The target is glycerol dehydrogenase from the Terrabacteria group.

Target sequence: MAKILCSPSKYVQGAGELKKLGEYAQKYGKKALVLITESGYKRIGDVVNTGFEGYEITPVYEYFNRECSKNEINRLVDIMNEKGCDVVIGIGGGKILDTAKAVAYYKEAPVLICPTIASTDAPCSALSVIYTDAGVFEEYLFLPANPDMVLMDRDHCKVTGKTYRFRNG

Starting minibinder sequence: ESIMDRIERELRRLAREGRIEEADIPDDPAQFEHVLIMMIAGNEAVAEVVVDGNRFIVRFTGPTSFTLERLPN

The two are predicted to dock like this:
């Protein structure tokens, strides 16, 4: 108990881990804003829904509108306030994960990130890159901590860019 | 030395020292590589890492150097 409260971020990886998402997430809150693309939900929504079954946490799904922008972050913060969400879960690629981290920061809520593409290794960092709605770089949002948890389901996470150390050797 | 080579070396060390059993070694050590790449990107010096239910502590001892230690479940 005490070591978990004082320890750094937790990284979980394995086949089928998304089917246990609620087991992990219920330790952080009771109503989760789950950020995912519409296409992502069509592809793996059933797996994610299974992950919440039988646990003391309820998902509120919101589709990501394609950009980690101040407008999108504010929209999602407003939804969390309206719906009473107390934990943020981002499922997808780098822009979704950066958005989830930013939303959680402004809500002062825990954040769990579930990458489905590993090419954006920075999603695990204490940084979100903010763009305008048009996709133009705007600023870096420096966060006080890395995400509370990174969960990678090997069945639903595509690994790319994993060998950047090999470029130097 | 690649991240994969370092992972394999650390796992072999733990096995030689009796700190893990051969059955607890992940079938695909690339799973560790993936996590380690994420830790480097996040500037994470130490973290609990769970791979297929097996718990480890990963500690970076330099910019590209690290050790693995097995945690009991």
């Amino acid at each position: 108990m005490a070591k978990i409260l004082c320890s750094p971020s937790k990284y979980v990886q394995g086949a089928g881990e998304l089917k246990k998402l609620g087991e992990y997430a219920q330790k952080y809150g009771k109503k989760a804003l789950v950020l995912i693309t519409e296409s992502g939900y069509k592809r793996i929504g059933d797996v994610v829904n299974t992950g919440f079954e039988g646990y003391e946490i309820t998902p509120v799904y919101e589709y990501f509108n394609r950009e980690c922008s101040k407008n999108e972050i504010n929209r999602l913060v407003d939804i969390m306030n309206e719906k009473g969400c107390d934990v943020v879960i981002g499922i997808g690629g780098g822009k979704i994960l950066d958005t989830a981290k930013a939303v959680a920061y402004y809500k002062e809520a825990p954040v769990l990130i579930c990458p489905t593409i590993a090419s954006t290794d920075a999603p695990c960092s204490a940084l979100s890159v903010i763009y305008t709605d048009a996709g133009v770089f705007e600023e870096y949002l420096f966060l006080p901590a890395n995400p509370d948890m990174v969960l990678m389901d090997r069945d639903h996470c595509k690994v790319t860019g994993k060998t950047y150390r090999f470029r130097n050797g | 030395e690649s991240i994969m080579d370092r992972i394999e070396r650390e796992l072999r060390r733990l096995a030689r020292e009796g700190r893990i059993e051969e059955a607890d070694i992940p079938d695909d050590p690339a799973q560790f590589e993936h996590v380690l790449i994420m830790m480097i990107a996040g500037n994470e010096a130490v973290a609990e890492v769970v791979v297929d239910g097996n718990r480890f502590i990963v500690r970076f001892t330099g910019p590209t150097s690290f050790t693995l230690e097995r945690l009991p479940n």

All structures and binding changes described here are computed predictions, not laboratory measurements.

## Trial 1

The starting design, which serves as the first template, receives Q31E, I40L and F66A. In the binder's second helix, Gln31 only grazes target Gln13 and Arg154, while Ile40 makes no lasting target contact, nor does Phe66 in the third strand. Computed binding goes down, and the variant cannot be placed reliably on the target. Removing the Phe66 ring may weaken the binder's fold, but the three effects cannot be separated.

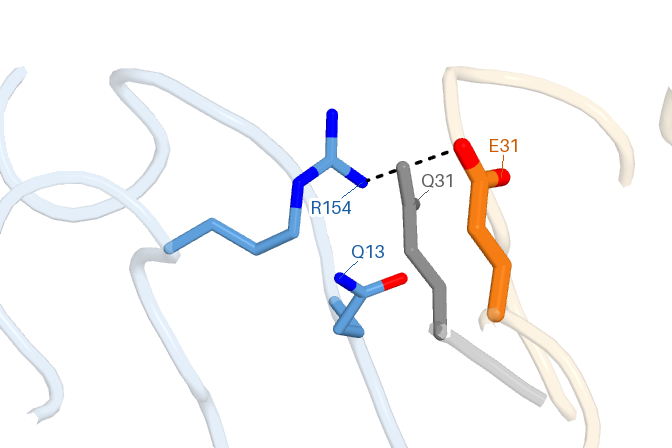
Q31E with target Gln13 and Arg154; in the close-ups, old side chains are gray, new ones orange and target residues blue. These views use one predicted model apiece and draw its polar contacts as dashes; the description keeps to bonds found in a majority of the models.

## Trial 2

I37M replaces a second-helix residue that rests against target Tyr164, and S65E changes a third-strand serine with no regular target partner. Predicted affinity is higher, and both mutations enter the template. Met37 merely brushes target Thr120 and Glu65 stays out of contact, while binder Glu44 gains a hydrogen bond to target Tyr11. The benefit may therefore be indirect.

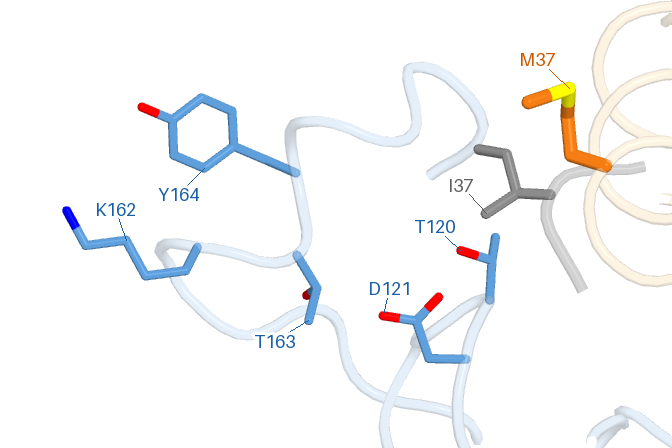
I37M with target Thr120, Asp121, Lys162, Thr163 and Tyr164.

## Trial 3

H34T alters a helix residue that hydrogen-bonds to target Gln13 and lies against Met152. V50F alters a first-strand residue that pairs its backbone with target Tyr11 and Gln13 and touches Val12. Computed binding is essentially unchanged, so the template is retained. Thr34 keeps the Met152 contact without the hydrogen bond, and Phe50 reproduces the valine's contacts. Strand pairing uses main-chain atoms, which may explain why the larger side chain is tolerated.

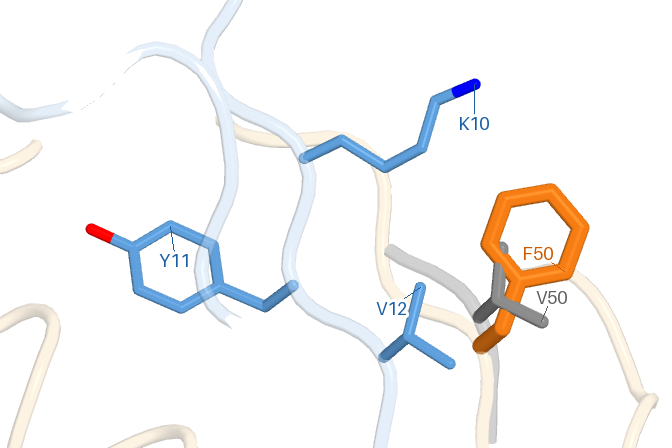
V50F with target Lys10, Tyr11 and Val12.

## Trial 4

D24N and D28L remove two negative charges from the loop before the binder's second helix, where neither aspartate consistently touches the target. The variant is predicted to bind more tightly and becomes the template. The new residues also lack lasting contacts. Elsewhere, binder Asp52 gains a hydrogen bond to the backbone of target Ala15, and binder Arg55 no longer lies near the like-charged target Lys10. A change in loop shape or overall charge could be responsible.

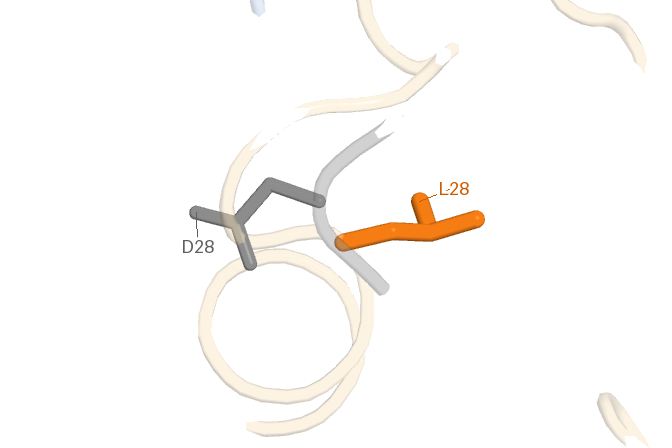
D28L, with no target residue near enough to be drawn.

## Trial 5

S2Y places an aromatic ring near the binder's N-terminus, where the serine has no stable target contact. Predicted affinity is much lower, and the mutation is dropped. No reliable complex emerges, and the serine's contacts offer no explanation.

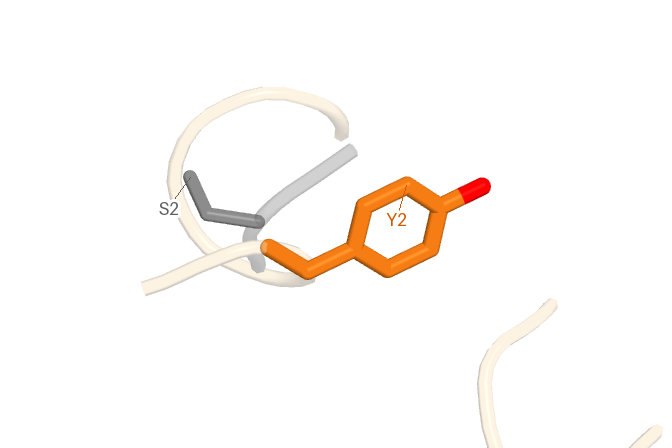
S2Y, with the variant overlaid on the earlier design's pose and no target residue near enough to be drawn.

## Trial 6

S2Y, at the same noncontacting serine, is combined with M38N, which replaces a helix methionine lying against target Tyr11, Cys124 and Val150. Computed binding goes down, leaving the template in place. The binder shifts: Tyr2 meets target Thr163 and Arg165, binder Ile3 and Arg6 reach target Phe166, and Asn38 keeps only Cys124. Binder His34 and Asp52 lose their hydrogen bonds to target Gln13 and Ala15, respectively. The decline is milder than with S2Y alone, so Asn38 is not evidently the cause.

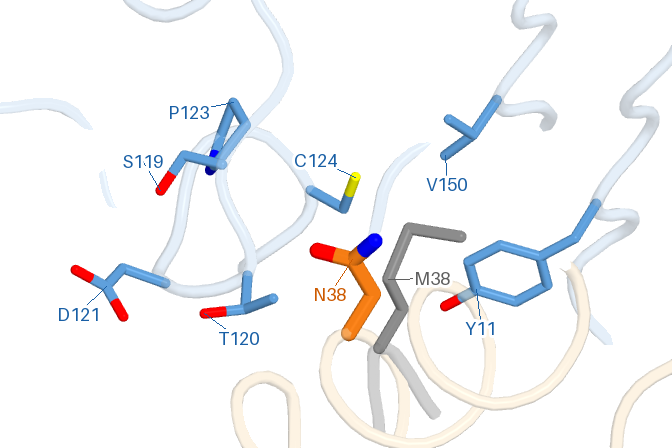
M38N with target Tyr11, Ser119, Thr120, Asp121, Pro123, Cys124 and Val150.

## Trial 7

E33I and G42S both fall in the second helix, where Glu33 touches target Phe166 and Gly42 makes a backbone hydrogen bond to target Asn146. This pair is predicted to bind more weakly and is not kept. Ile33 has no steady partner, whereas Ser42 retains the Asn146 bond, adds one to the target Cys124 backbone and touches Ser125. The pose moves, and binder His34 loses target Gln13 and Met152. The serine's gains apparently fail to offset the losses elsewhere.

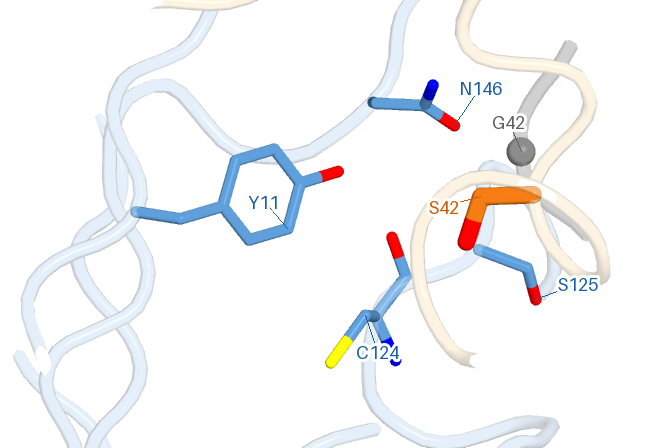
G42S with target Tyr11, Cys124, Ser125 and Asn146.

## Trial 8

D52W and G53Y add large rings to the loop after the binder's first strand. Asp52 pairs its backbone with target Gln13, hydrogen-bonds to the Ala15 backbone and forms a salt bridge with Arg154, while Gly53 grazes target Glu17. Computed binding goes down sharply, and the variant is set aside. It has no dependable pose. Loss of the salt bridge, crowding and loss of glycine's flexibility are all plausible causes.

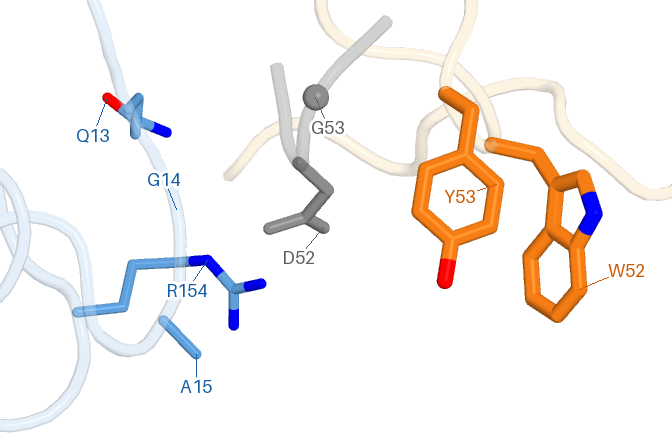
D52W and G53Y with target Gln13, Gly14, Ala15 and Arg154, with the variant overlaid on the earlier design's pose.

## Trial 9

A47Q lengthens a first-strand side chain that sits against target Tyr11. The result is a much lower predicted affinity, so alanine stays. The binding position becomes uncertain, suggesting that a long polar side chain fits poorly where the paired strands lie close together.

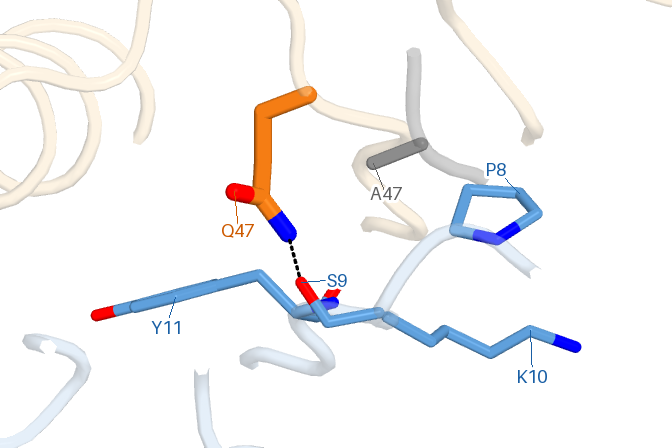
A47Q with target Pro8, Ser9, Lys10 and Tyr11.

## Trial 10

Q31T shortens a residue that now hydrogen-bonds to target Gln13 and Arg154. E48L neutralizes a first-strand residue that pairs its backbone with target Ser9 and Tyr11 and forms a salt bridge with Lys10. The variant is predicted to bind far more weakly and is discarded. No convincing placement is found. Leucine cannot form the salt bridge and threonine probably lacks glutamine's reach, so either mutation could contribute.

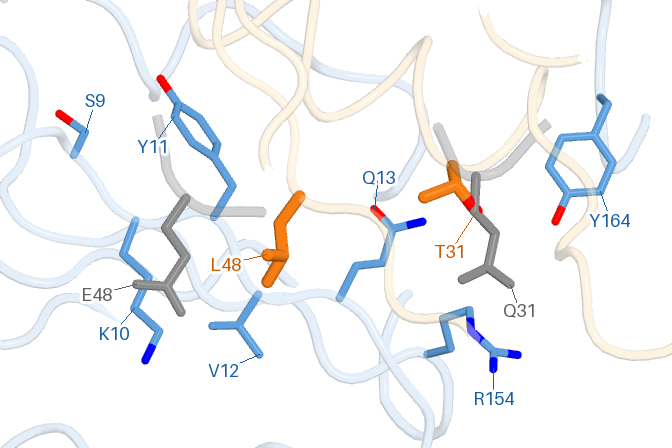
E48L and Q31T with target Ser9, Lys10, Tyr11, Val12, Gln13, Arg154 and Tyr164, with the variant overlaid on the earlier design's pose.

## Trial 11

Q31F, M38N and T64E are introduced together. Gln31 bonds to target Gln13 and Arg154, Met38 lies against target Tyr11, Cys124 and Val150, and the loop residue Thr64 has no lasting contact. Computed binding goes up, and all three are carried forward.

In a shifted pose, Phe31 nestles against target Tyr11, Val12, Gln13 and Met152. Asn38 touches target Tyr11 and Cys124 and makes a backbone hydrogen bond to Asn146, which binder Gly42 gives up. Glu64 remains out of contact. Burying the phenylalanine on a largely nonpolar patch is an attractive explanation, although no variant tests it alone.

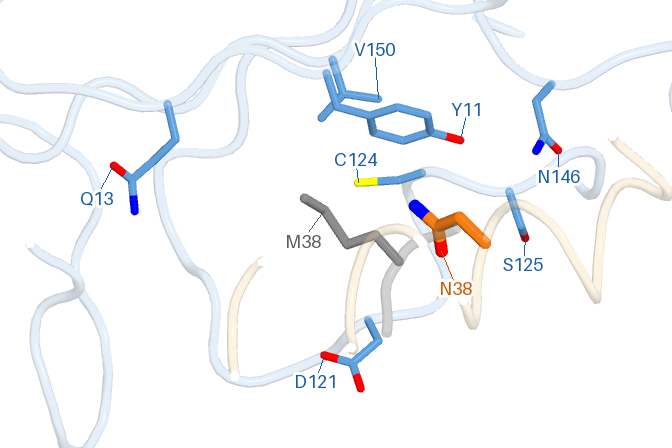
M38N with target Tyr11, Gln13, Asp121, Cys124, Ser125, Asn146 and Val150.

## Trial 12

E33Q swaps an acid for an amide at a helix position that has no steady target contact in the current template. Predicted affinity is much higher, and this variant takes over as the template. Gln33 hydrogen-bonds to target Tyr164, and the binder moves so that its first helix engages the same target loop, with Met4 against Tyr164 and Ile7 and Glu8 against Phe166. Binder Asn38 leaves target Tyr11 and Cys124. A neutral side chain able to hydrogen-bond, a combination neither glutamate nor isoleucine offers, may help this loop settle against the binder.

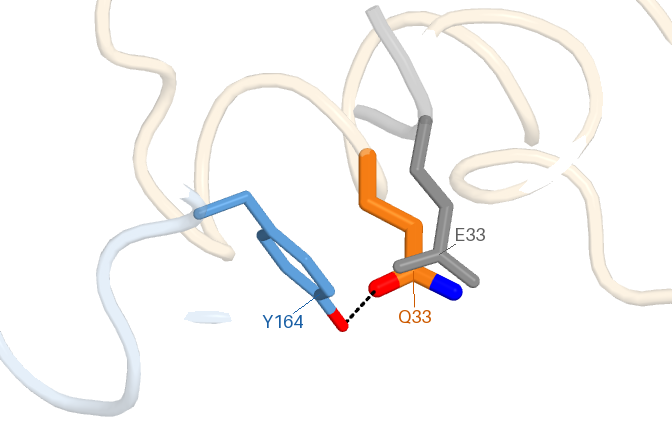
E33Q with target Tyr164.

## Trial 13

E8M replaces a first-helix residue touching target Phe166. D52A truncates the aspartate that pairs its backbone with target Gln13 and forms a salt bridge with Arg154. Computed binding goes down steeply, and neither mutation is adopted. Ala52 preserves the backbone pairing but not the salt bridge. Met8 makes no lasting contact, and binder Ile7 and Leu11 also lose Phe166. Two separate anchors thus appear weakened at once.

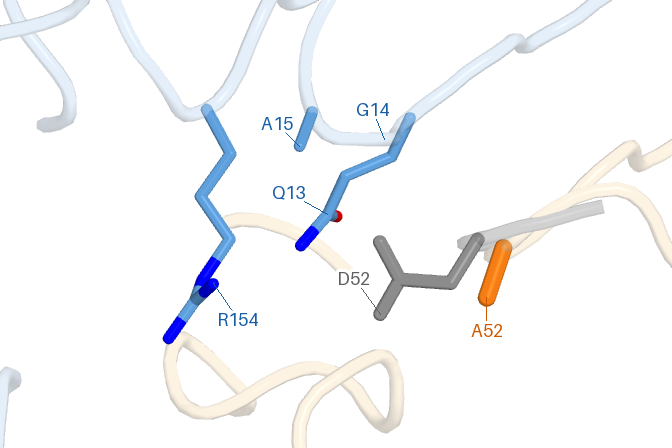
D52A with target Gln13, Gly14, Ala15 and Arg154.

## Trial 14

F32Y adds a hydroxyl to a second-helix ring that rests on target Tyr11. With this single change the binder is predicted to bind much more weakly, so phenylalanine is retained. The complex can no longer be modelled with confidence. The hydroxyl may be crowded, or buried without a hydrogen-bonding partner.

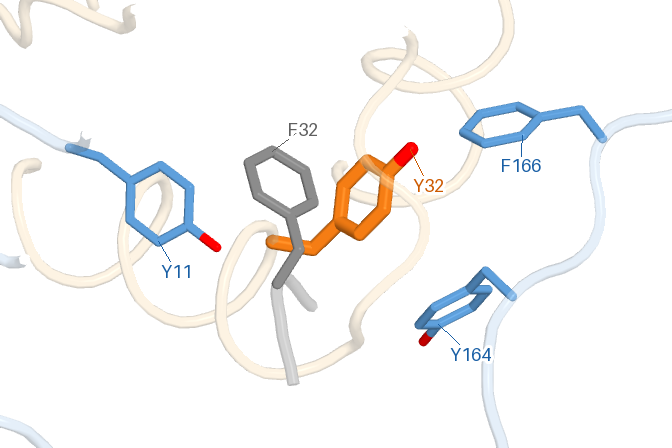
F32Y with target Tyr11, Tyr164 and Phe166.

## Trial 15

S2Y, again at a serine without target contacts, accompanies H34F. His34 now touches target Thr120 and hydrogen-bonds to the backbones of Thr120 and Ala122. Predicted affinity is far lower, and the template stands. Tyr2 finds no partner, and Phe34 lies against target Tyr11 and Cys124 in a displaced pose, with binder Ile7 losing target Phe166 and binder Ile25 losing Arg167. Phenylalanine cannot replace the histidine's hydrogen bonds, but S2Y lowered computed binding on its own earlier and may share responsibility.

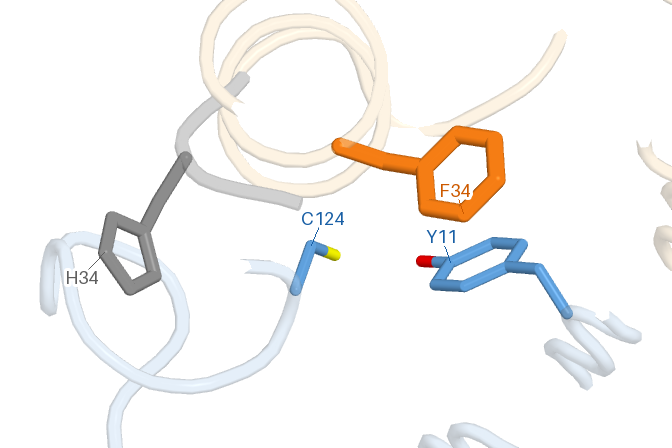
H34F with target Tyr11 and Cys124, with the old binder overlaid on the new pose.

## Final design

The best design is that of trial 12, carrying D24N, D28L, Q31F, E33Q, I37M, M38N, T64E and S65E. Its interface is modelled with confidence, and its predicted affinity is much higher than that of the starting design.

Final sequence: ESIMDRIERELRRLAREGRIEEANIPDLPAFFQHVLMNMIAGNEAVAEVVVDGNRFIVRFTGPEEFTLERLPN

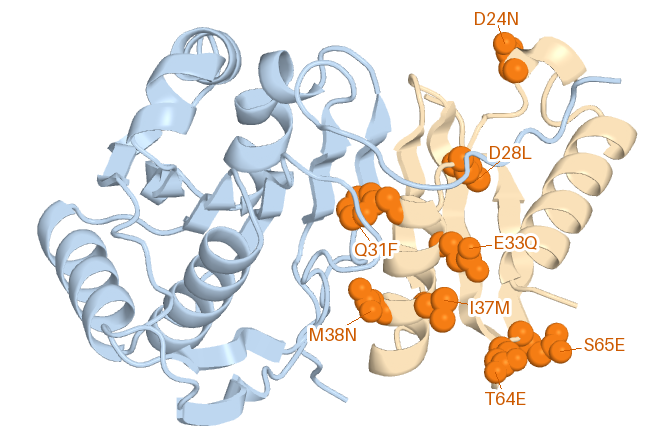
The final complex, with the target in pale blue, the binder in pale orange and side chains that differ from the start as orange spheres.

The predictions favor a binder that grips this target in three places. First, binder Glu48, Val50 and Asp52 pair their backbones with the target between Ser9 and Gln13, with the two acids meeting target Lys10 and Arg154. Position 47 appears to need a small side chain, whereas position 50 accepts a ring.

Second, the binder's second helix supplies both nonpolar packing and hydrogen bonds. Phe31 fills a patch that includes target Tyr11, Pro115, Ala118, Cys124, Val150 and Met152, while binder Phe32 and Val35 also cover Tyr11. Binder His34 bonds to the target backbone at Thr120 and Ala122, and binder Asn38 and Glu44 bond to target Asn146.

Third, the target's C-terminal loop is held by a neutral amide, binder Gln33, at Tyr164, and by the mostly nonpolar binder residues Met4, Ile7, Glu8, Leu11, Ile25 and Leu28 around Phe166.

The predictions argue against tyrosine at binder positions 2 and 32, glutamine at 47 and a return to glutamate at 33. Removing the acids at 48 and 52, or placing phenylalanine at 34, also looks unfavorable, although those mutations were only tested in combination with others.